Edits to a minibinder against a bacterial YecA family protein

The starting design is an 81-residue helical minibinder that rests helices 1, 3 and 4 against a bacterial YecA family protein. Every structure and outcome here is computed, and none is measured.

Target: MSDNNQINLEKLSFDDLADILVSEKITMVSPAELHGLVSGQLASGARFSHDLWLQMAHDFLDVEGFQHESSKVGLVAVYQQSLSQFESLDMSLDLLLPDDEEYEVSQRVESLGLWVQGFLAGFGMQGRQTDKSLAADAKEMLNDLSQIGQVASVDLEENEESEANFVELSEYVRMGAMYIFTECNQADKSGQTDQSAEIKPTVH

Starting binder: QIFRKKIFHFYSGFLLFARDKYPGVENTPEFKRLFRVKEEIERNGLIIENDIFRRFLSAFHDFIKAASKKHPDLISLMLEV

This is the structural model for those sequences.
Amino acid sequence: MSDNNQINLEKLSFDDLADILVSEKITMVSPAELHGLVSGQLASGARFSHDLWLQMAHDFLDVEGFQHESSKVGLVAVYQQSLSQFESLDMSLDLLLPDDEEYEVSQRVESLGLWVQGFLAGFGMQGRQTDKSLAADAKEMLNDLSQIGQVASVDLEENEESEANFVELSEYVRMGAMYIFTECNQADKSGQTDQSAEIKPTVH
Amino acid sequence: QIFRKKIFHFYSGFLLFARDKYPGVENTPEFKRLFRVKEEIERNGLIIENDIFRRFLSAFHDFIKAASKKHPDLISLMLEV
């Protein structure tokens, strides 16, 4: 249950990111899709300075820049939160999806599909899907995610079976994203492909 | 529905890997709870209905949170195998 506590920048929610996008007059991109994008990029091993991340974010969102400094702060926080959760070894990755208190299951499943589409787009920017060194399990999970991204956009009845399907799909997405992150971020990073002029060596 | 078995096998792999790598982990209440749910699923011929699936996920997350705190390298080591 969402309580009366103010949501803070230490743990941004789907609604926090949605408010940022609305304040920037962005209506064509879901918060879930944006969080999927950054998650896919991080899983592929890409790392960005805050300035480069903001540039990539507004390019993805099809805007020339952000009108409010609070929006930039929030987007940097989304990047930092996502990276911290991936680097946690307790499976703490939190998919920014509409919660079950305020949103119907069909909206949550649709958002999960958008998250997955963003994740695959972000991961694909590095070309890792064709990397021969990817484990067979990672390739299978990527294929499964592609299927989830395609079917999760269909209408669902609001019932207990649909809720159970959401739990199953969201758990698989979380599991798969974490697995792919560890597979692509275990290799010797001293020779890793850079995504910005400020990408640090892997020891950072 | 097709992903429940994949999740079950993958998460059961963490449980079994953790036992082999860190034998003391099997004495923890989180391990024992998860192992019992795992055995219940296996006795049902891997028929994973909604209630037992939610119990399995809850038990797994409790287990991995506790085990990862004691053994921060657990997930990385399991995935290298």
């Amino acid at each position: 249950m969402s309580d009366n506590n103010q949501i803070n920048l230490e743990k941004l929610s789907f609604d926090d990111l949605a408010d940022i996008l609305v304040s920037e007059k962005i209506t064509m991109v879901s918060p879930a899709e944006l969080h999927g994008l950054v998650s896919g990029q991080l899983a592929s091993g890409a790392r960005f300075s805050h300035d480069l991340w903001l540039q990539m974010a507004h390019d993805f969102l099809d805007v020339e820049g952000f009108q409010h400094e609070s929006s930039k702060v929030g987007l940097v926080a989304v990047y930092q939160q996502s990276l911290s959760q991936f680097e946690s070894l307790d499976m703490s990755l939190d998919l920014l999806l509409p919660d079950d208190e305020e949103y119907e299951v069909s909206q949550r499943v649709e958002s999960l599909g958008l998250w997955v589409q963003g994740f695959l787009a972000g991961f694909g920017m590095q070309g890792r899907q064709t990397d021969k060194s990817l484990a067979a399990d990672a390739k299978e999970m990527l294929n499964d995610l592609s299927q989830i991204g395609q079917v999760a956009s269909v209408d669902l009845e609001e019932n207990e079976e649909s809720e159970a399907n959401f739990v199953e799909l969201s758990e698989y997405v979380r599991m798969g994203a974490m697995y792919i992150f560890t597979e692509c971020n275990q290799a010797d990073k001293s020779g890793q492909t850079d995504q910005s002029a400020e990408i640090k060596p892997t020891v950072h | 529905q097709i992903f429940r078995k994949k999740i079950f096998h993958f998460y059961s792999g963490f449980l079994l890997f953790a036992r082999d790598k860190y034998p003391g982990v099997e004495n923890t209440p989180e391990f024992k709870r998860l192992f019992r749910v795992k055995e219940e699923i296996e006795r049902n011929g891997l028929i994973i209905e909604n209630d037992i699936f939610r119990r399995f996920l809850s038990a797994f997350h409790d287990f991995i949170k506790a085990a990862s705190k004691k053994h921060p390298d657990l997930i990385s080591l399991m995935l290298e195998v």

Residues numbered above 81 belong to the target, and all others mentioned are the binder's. On helix 1, Phe3, Ile7 and Phe10 cover a hydrophobic stretch including Ile148, Tyr172, Met175 and Tyr179, while Arg4 and Lys6 pair with neighboring acids. Helix 3 runs past Glu168 and Glu171 to the target loop around Met91, and helix 4 meets that loop and Thr182. Each mutant is compared with the incumbent, the best design so far.

Changing Ile75 to Pro is predicted to leave the binder holding the target far less tightly. The helix 4 isoleucine touches Leu89 and Asp90, whereas proline keeps only Leu89. Other binder residues gain contacts, so the interface alone does not explain so large a drop.

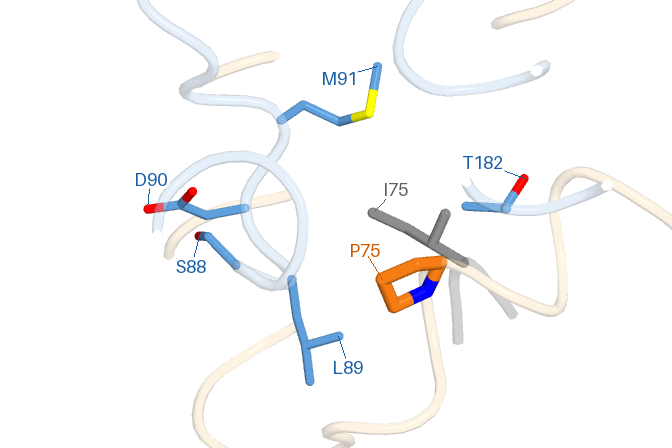
Ile75 to Pro, with the old side chain gray, the new one orange, and target residues including Leu89 and Asp90 blue. Only one of the repeated predictions is pictured each time, with dashes for its possible hydrogen bonds; only those that persist from model to model count as bonds in the text.

The mutant combining His61 to Arg with Ile75 to Pro is predicted to be badly impaired. His61, on helix 3, hydrogen-bonds to Glu171, but the mutant cannot be placed reliably on the target. Since the proline alone is costly here, arginine cannot be judged.

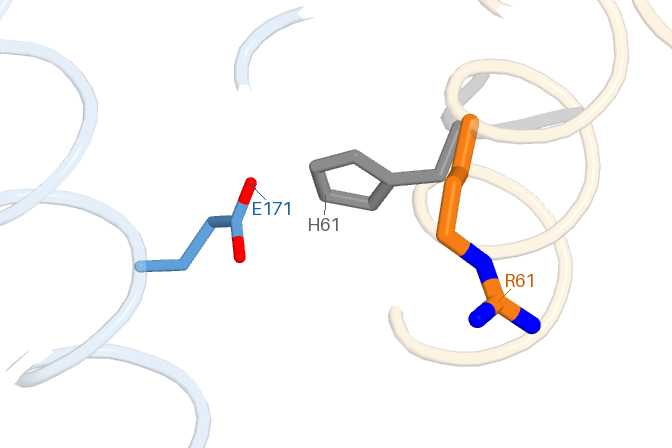
His61 to Arg beside target Glu171, overlaid on the incumbent's pose.

Incorporating Phe3 to Tyr and Ile7 to Thr is expected to reduce affinity sharply. The binder shifts, and of Phe3's broad contacts tyrosine keeps only Ile148. Ile7 lies against Glu171, Tyr172 and Met175, while the smaller, polar threonine just grazes Tyr172. This pair cannot say which edit is responsible.

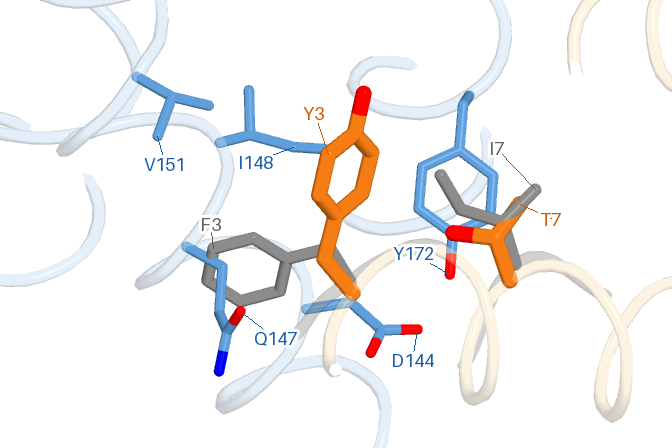
Phe3 to Tyr and Ile7 to Thr near target Ile148 and Tyr172, with the old binder overlaid on the new pose.

The likely effect of Phe3 to Lys with Ser68 to Lys is that predicted binding gets much weaker. Lys68, on helix 3, forms a salt bridge with Asp90, but the binder moves, and positions 3 and 4 lose their backbone hydrogen bonds to Glu168. A charge beside Ile148 and Leu169 is a plausible cause, though not isolated.

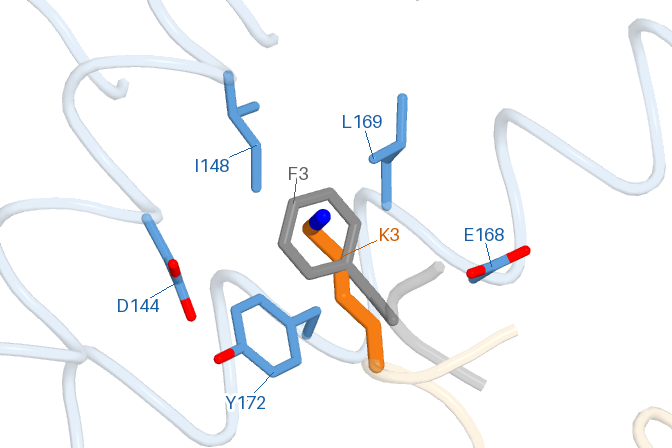
Phe3 to Lys among target Ile148, Glu168, Leu169 and Tyr172.

Per the model, Arg4 to Ala with Phe10 to Val greatly lowers affinity. No dependable pose emerges. Alanine cannot make Arg4's salt bridge to Glu168, and valine offers Met175 and Tyr179 less surface, so either loss could matter.

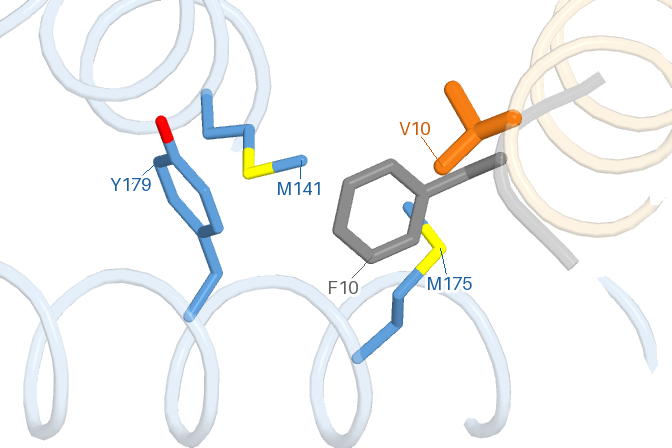
Phe10 to Val near target Met175 and Tyr179, overlaid on the incumbent's pose.

Together, Lys6 to Tyr and Asn50 to Thr are expected to loosen binding severely. Lys6 pairs with Glu140 and Asp144, and Asn50, on helix 3, hydrogen-bonds to Glu161. The mutant's placement is uncertain, so blaming the lost charge is only an inference.

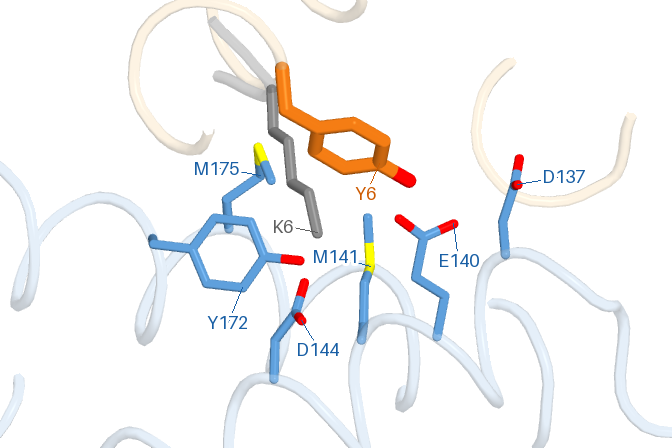
Lys6 to Tyr near target Glu140 and Asp144, overlaid on the incumbent's pose.

With Lys6 to Thr and Leu57 to Phe, modelled binding is heavily impaired, again without a trustworthy pose. Both Lys6 mutants remove a positive charge facing two acids, suggesting a shared cause, although a ring at position 57 might also crowd Glu171, which the leucine touches.

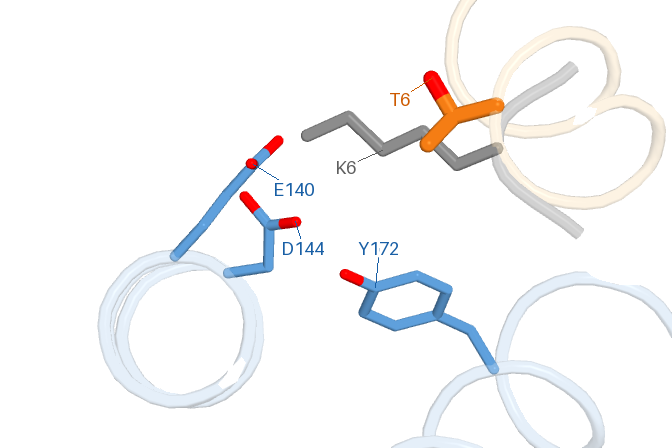
Lys6 to Thr near target Glu140, Asp144 and Tyr172, overlaid on the incumbent's pose.

Incorporating Leu79 to Ile is predicted to boost affinity. Both side chains reach from helix 4 to Tyr179 and Thr182, so the contacts offer no clear reason. This mutant becomes the incumbent.

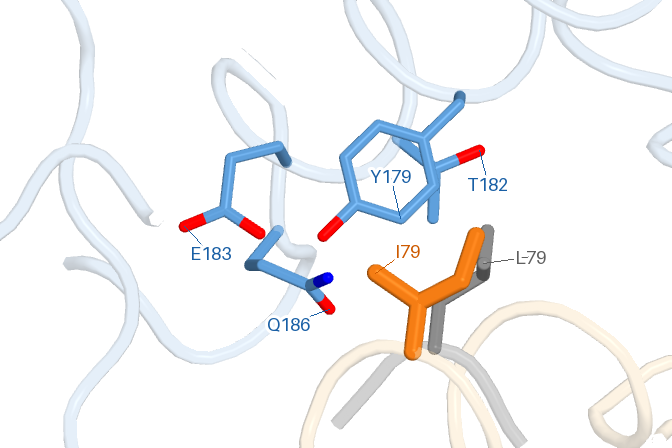
Leu79 to Ile beside target Tyr179 and Thr182.

The likely effect of Phe17 to Ala with Ile64 to Ala is that computed binding gets stronger. Position 17, on helix 1, has no consistent target contact either way. On helix 3, the incumbent's Ile64 touches Asp90, while alanine only brushes that loop. Ser68 now lies against Leu89, and Met78 against Met91 and Met178, although Asn50 and Ser68 lose hydrogen bonds. Less bulk may let these neighbors settle closer, but neither edit can take sole credit. Both are carried forward.

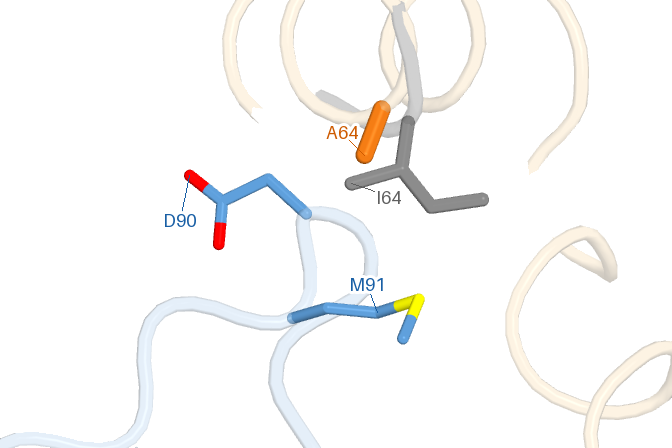
Ile64 to Ala beside target Asp90 and Met91.

Per the model, Arg4 to Lys lowers affinity steeply. Lysine still touches Glu168 but loses the salt bridge and backbone hydrogen bond, and Phe10, His61 and Ile75 also shed contacts. Charge alone seems insufficient, perhaps because arginine's longer reach and forked tip suit this carboxylate.

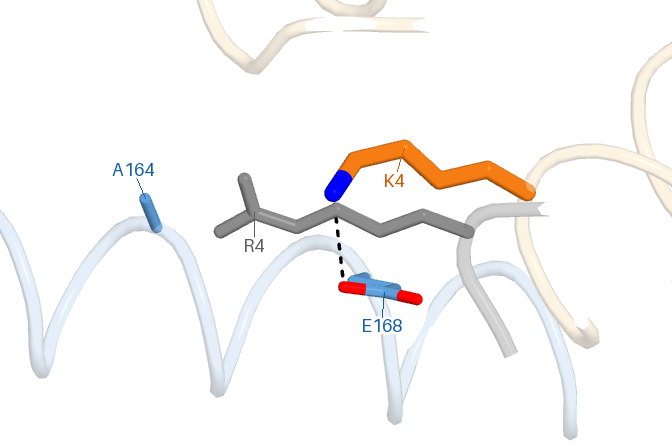
Arg4 to Lys beside target Ala164 and Glu168.

Phe53 to Met with Leu74 to Ala is predicted to leave the binder much less tightly bound. The helix 3 ring rests on Glu168, whereas methionine finds no lasting contact. Position 74 skims Leu89 either way, which points toward the lost ring, though Leu74 could matter to the binder's own fold.

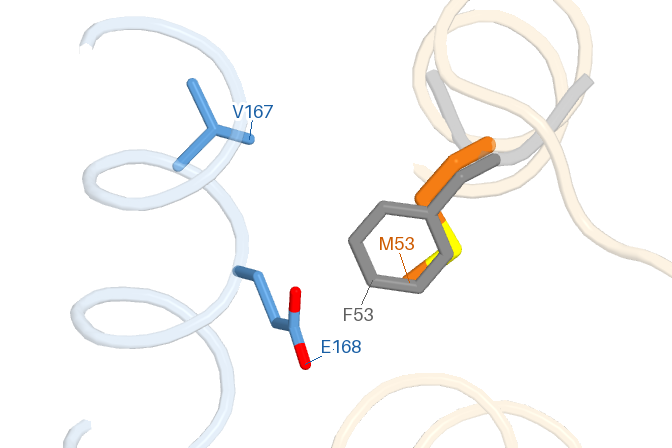
Phe53 to Met beside target Val167 and Glu168.

In predicted binding, the Ile79 to Pro mutant is essentially unchanged. Proline keeps Thr182 and Gln186 but gives up Tyr179 and Glu183, suggesting that this position need not reach those two. The incumbent retains isoleucine.

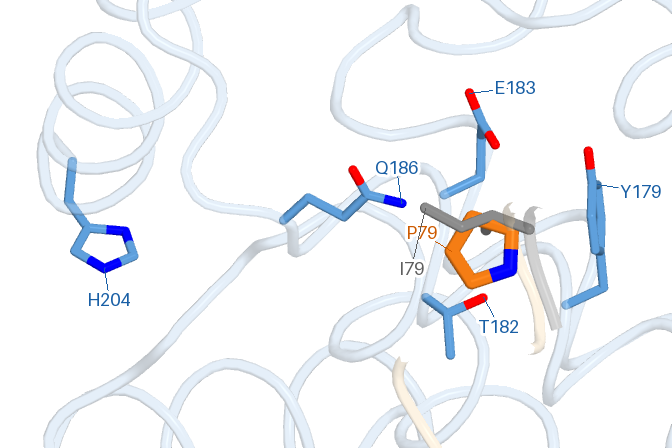
Ile79 to Pro near target Tyr179, Thr182, Glu183 and Gln186.

Incorporating Ile7 to His is expected to cut affinity drastically, and no reliable pose results. A polar ring presumably fits poorly where isoleucine meets Tyr172 and Met175, consistent with the earlier mutant carrying threonine there.

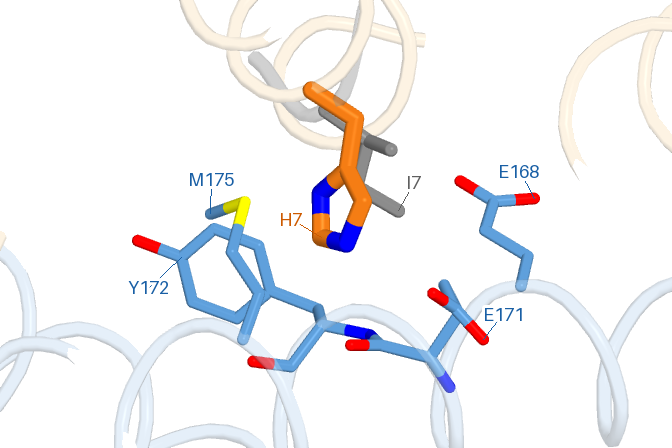
Ile7 to His near target Glu171, Tyr172 and Met175, overlaid on the incumbent's pose.

On the present incumbent, the likely effect of Ile75 to Pro is that predicted binding gets stronger. Isoleucine here touches only Met91, and proline adds Leu89. His61 also gains a hydrogen bond to Arg174 while losing packing against Glu171. The same edit hurts the starting design, so the changes at 17, 64 and 79 may alter how helix 4 meets the loop. Pro75 joins the incumbent.

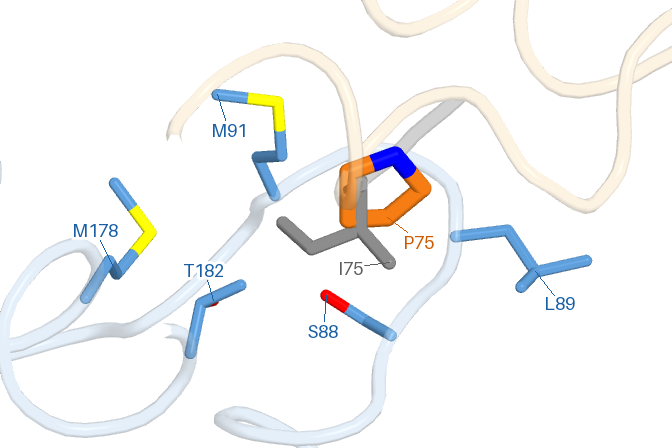
Ile75 to Pro beside target Leu89 and Met91.

Per the model, Phe3 to Tyr alone hardly alters affinity. Tyrosine preserves the contacts with Asp144, Ile148, Glu168, Leu169 and Tyr172, and the backbone hydrogen bond. That casts suspicion on Thr7 in the earlier pair, although the background differs. Phe3 stays.

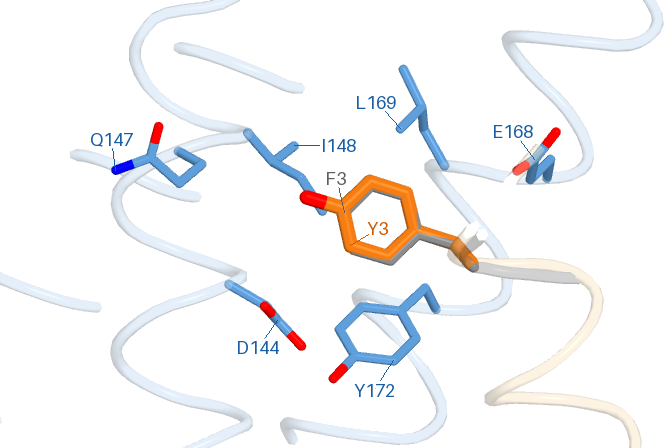
Phe3 to Tyr among target Asp144, Ile148, Leu169 and Tyr172.

His61 to Arg is expected to leave binding about as tight as before. Histidine hydrogen-bonds to Glu171 and Arg174. Arginine makes a salt bridge with Glu171 but brings its charge near Arg174, so attraction and repulsion may cancel. His61 stays.

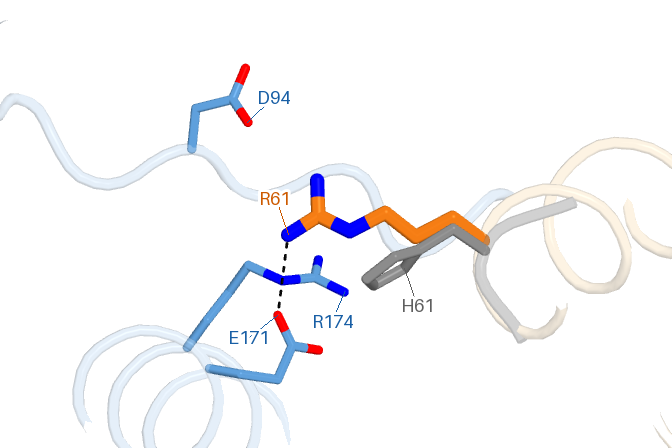
His61 to Arg near target Glu171 and Arg174.

The best design overall carries Phe17 to Ala, Ile64 to Ala, Ile75 to Pro and Leu79 to Ile. It is predicted to bind far better than the start, with a confidently modelled interface.

Final binder: QIFRKKIFHFYSGFLLAARDKYPGVENTPEFKRLFRVKEEIERNGLIIENDIFRRFLSAFHDFAKAASKKHPDLPSLMIEV

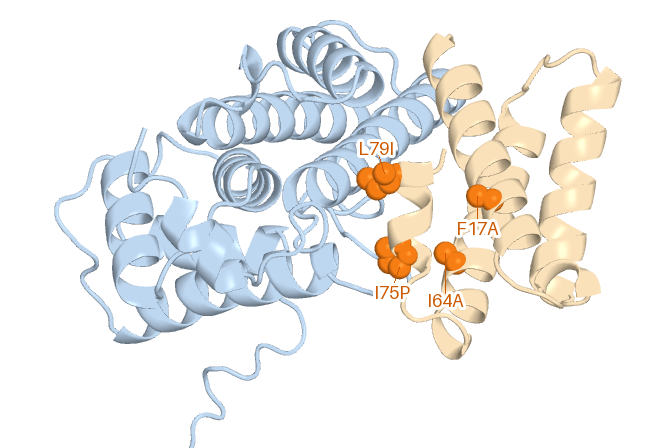
The final complex, with the target pale blue, the binder pale orange, and side chains that differ from the start as orange spheres.

The predictions favor a helix 1 with a hydrophobic center and positive edges: an aromatic ring at 3, isoleucine at 7, and arginine at 4 for Glu168. Paired edits also support, less directly, Lys6 facing Glu140 and Asp144, and phenylalanines at 10 and 53. Position 61 accepts histidine or arginine as a partner for Glu171.

Toward the target's Leu89 to Met91 loop and Thr182, the predictions favor compact nonpolar side chains: Ile79, Ala64 together with Ala17, and Pro75 once those are in place. They argue against polar residues at 7, lysine at 3 or 4, and removing the positive charges that face the target's acids.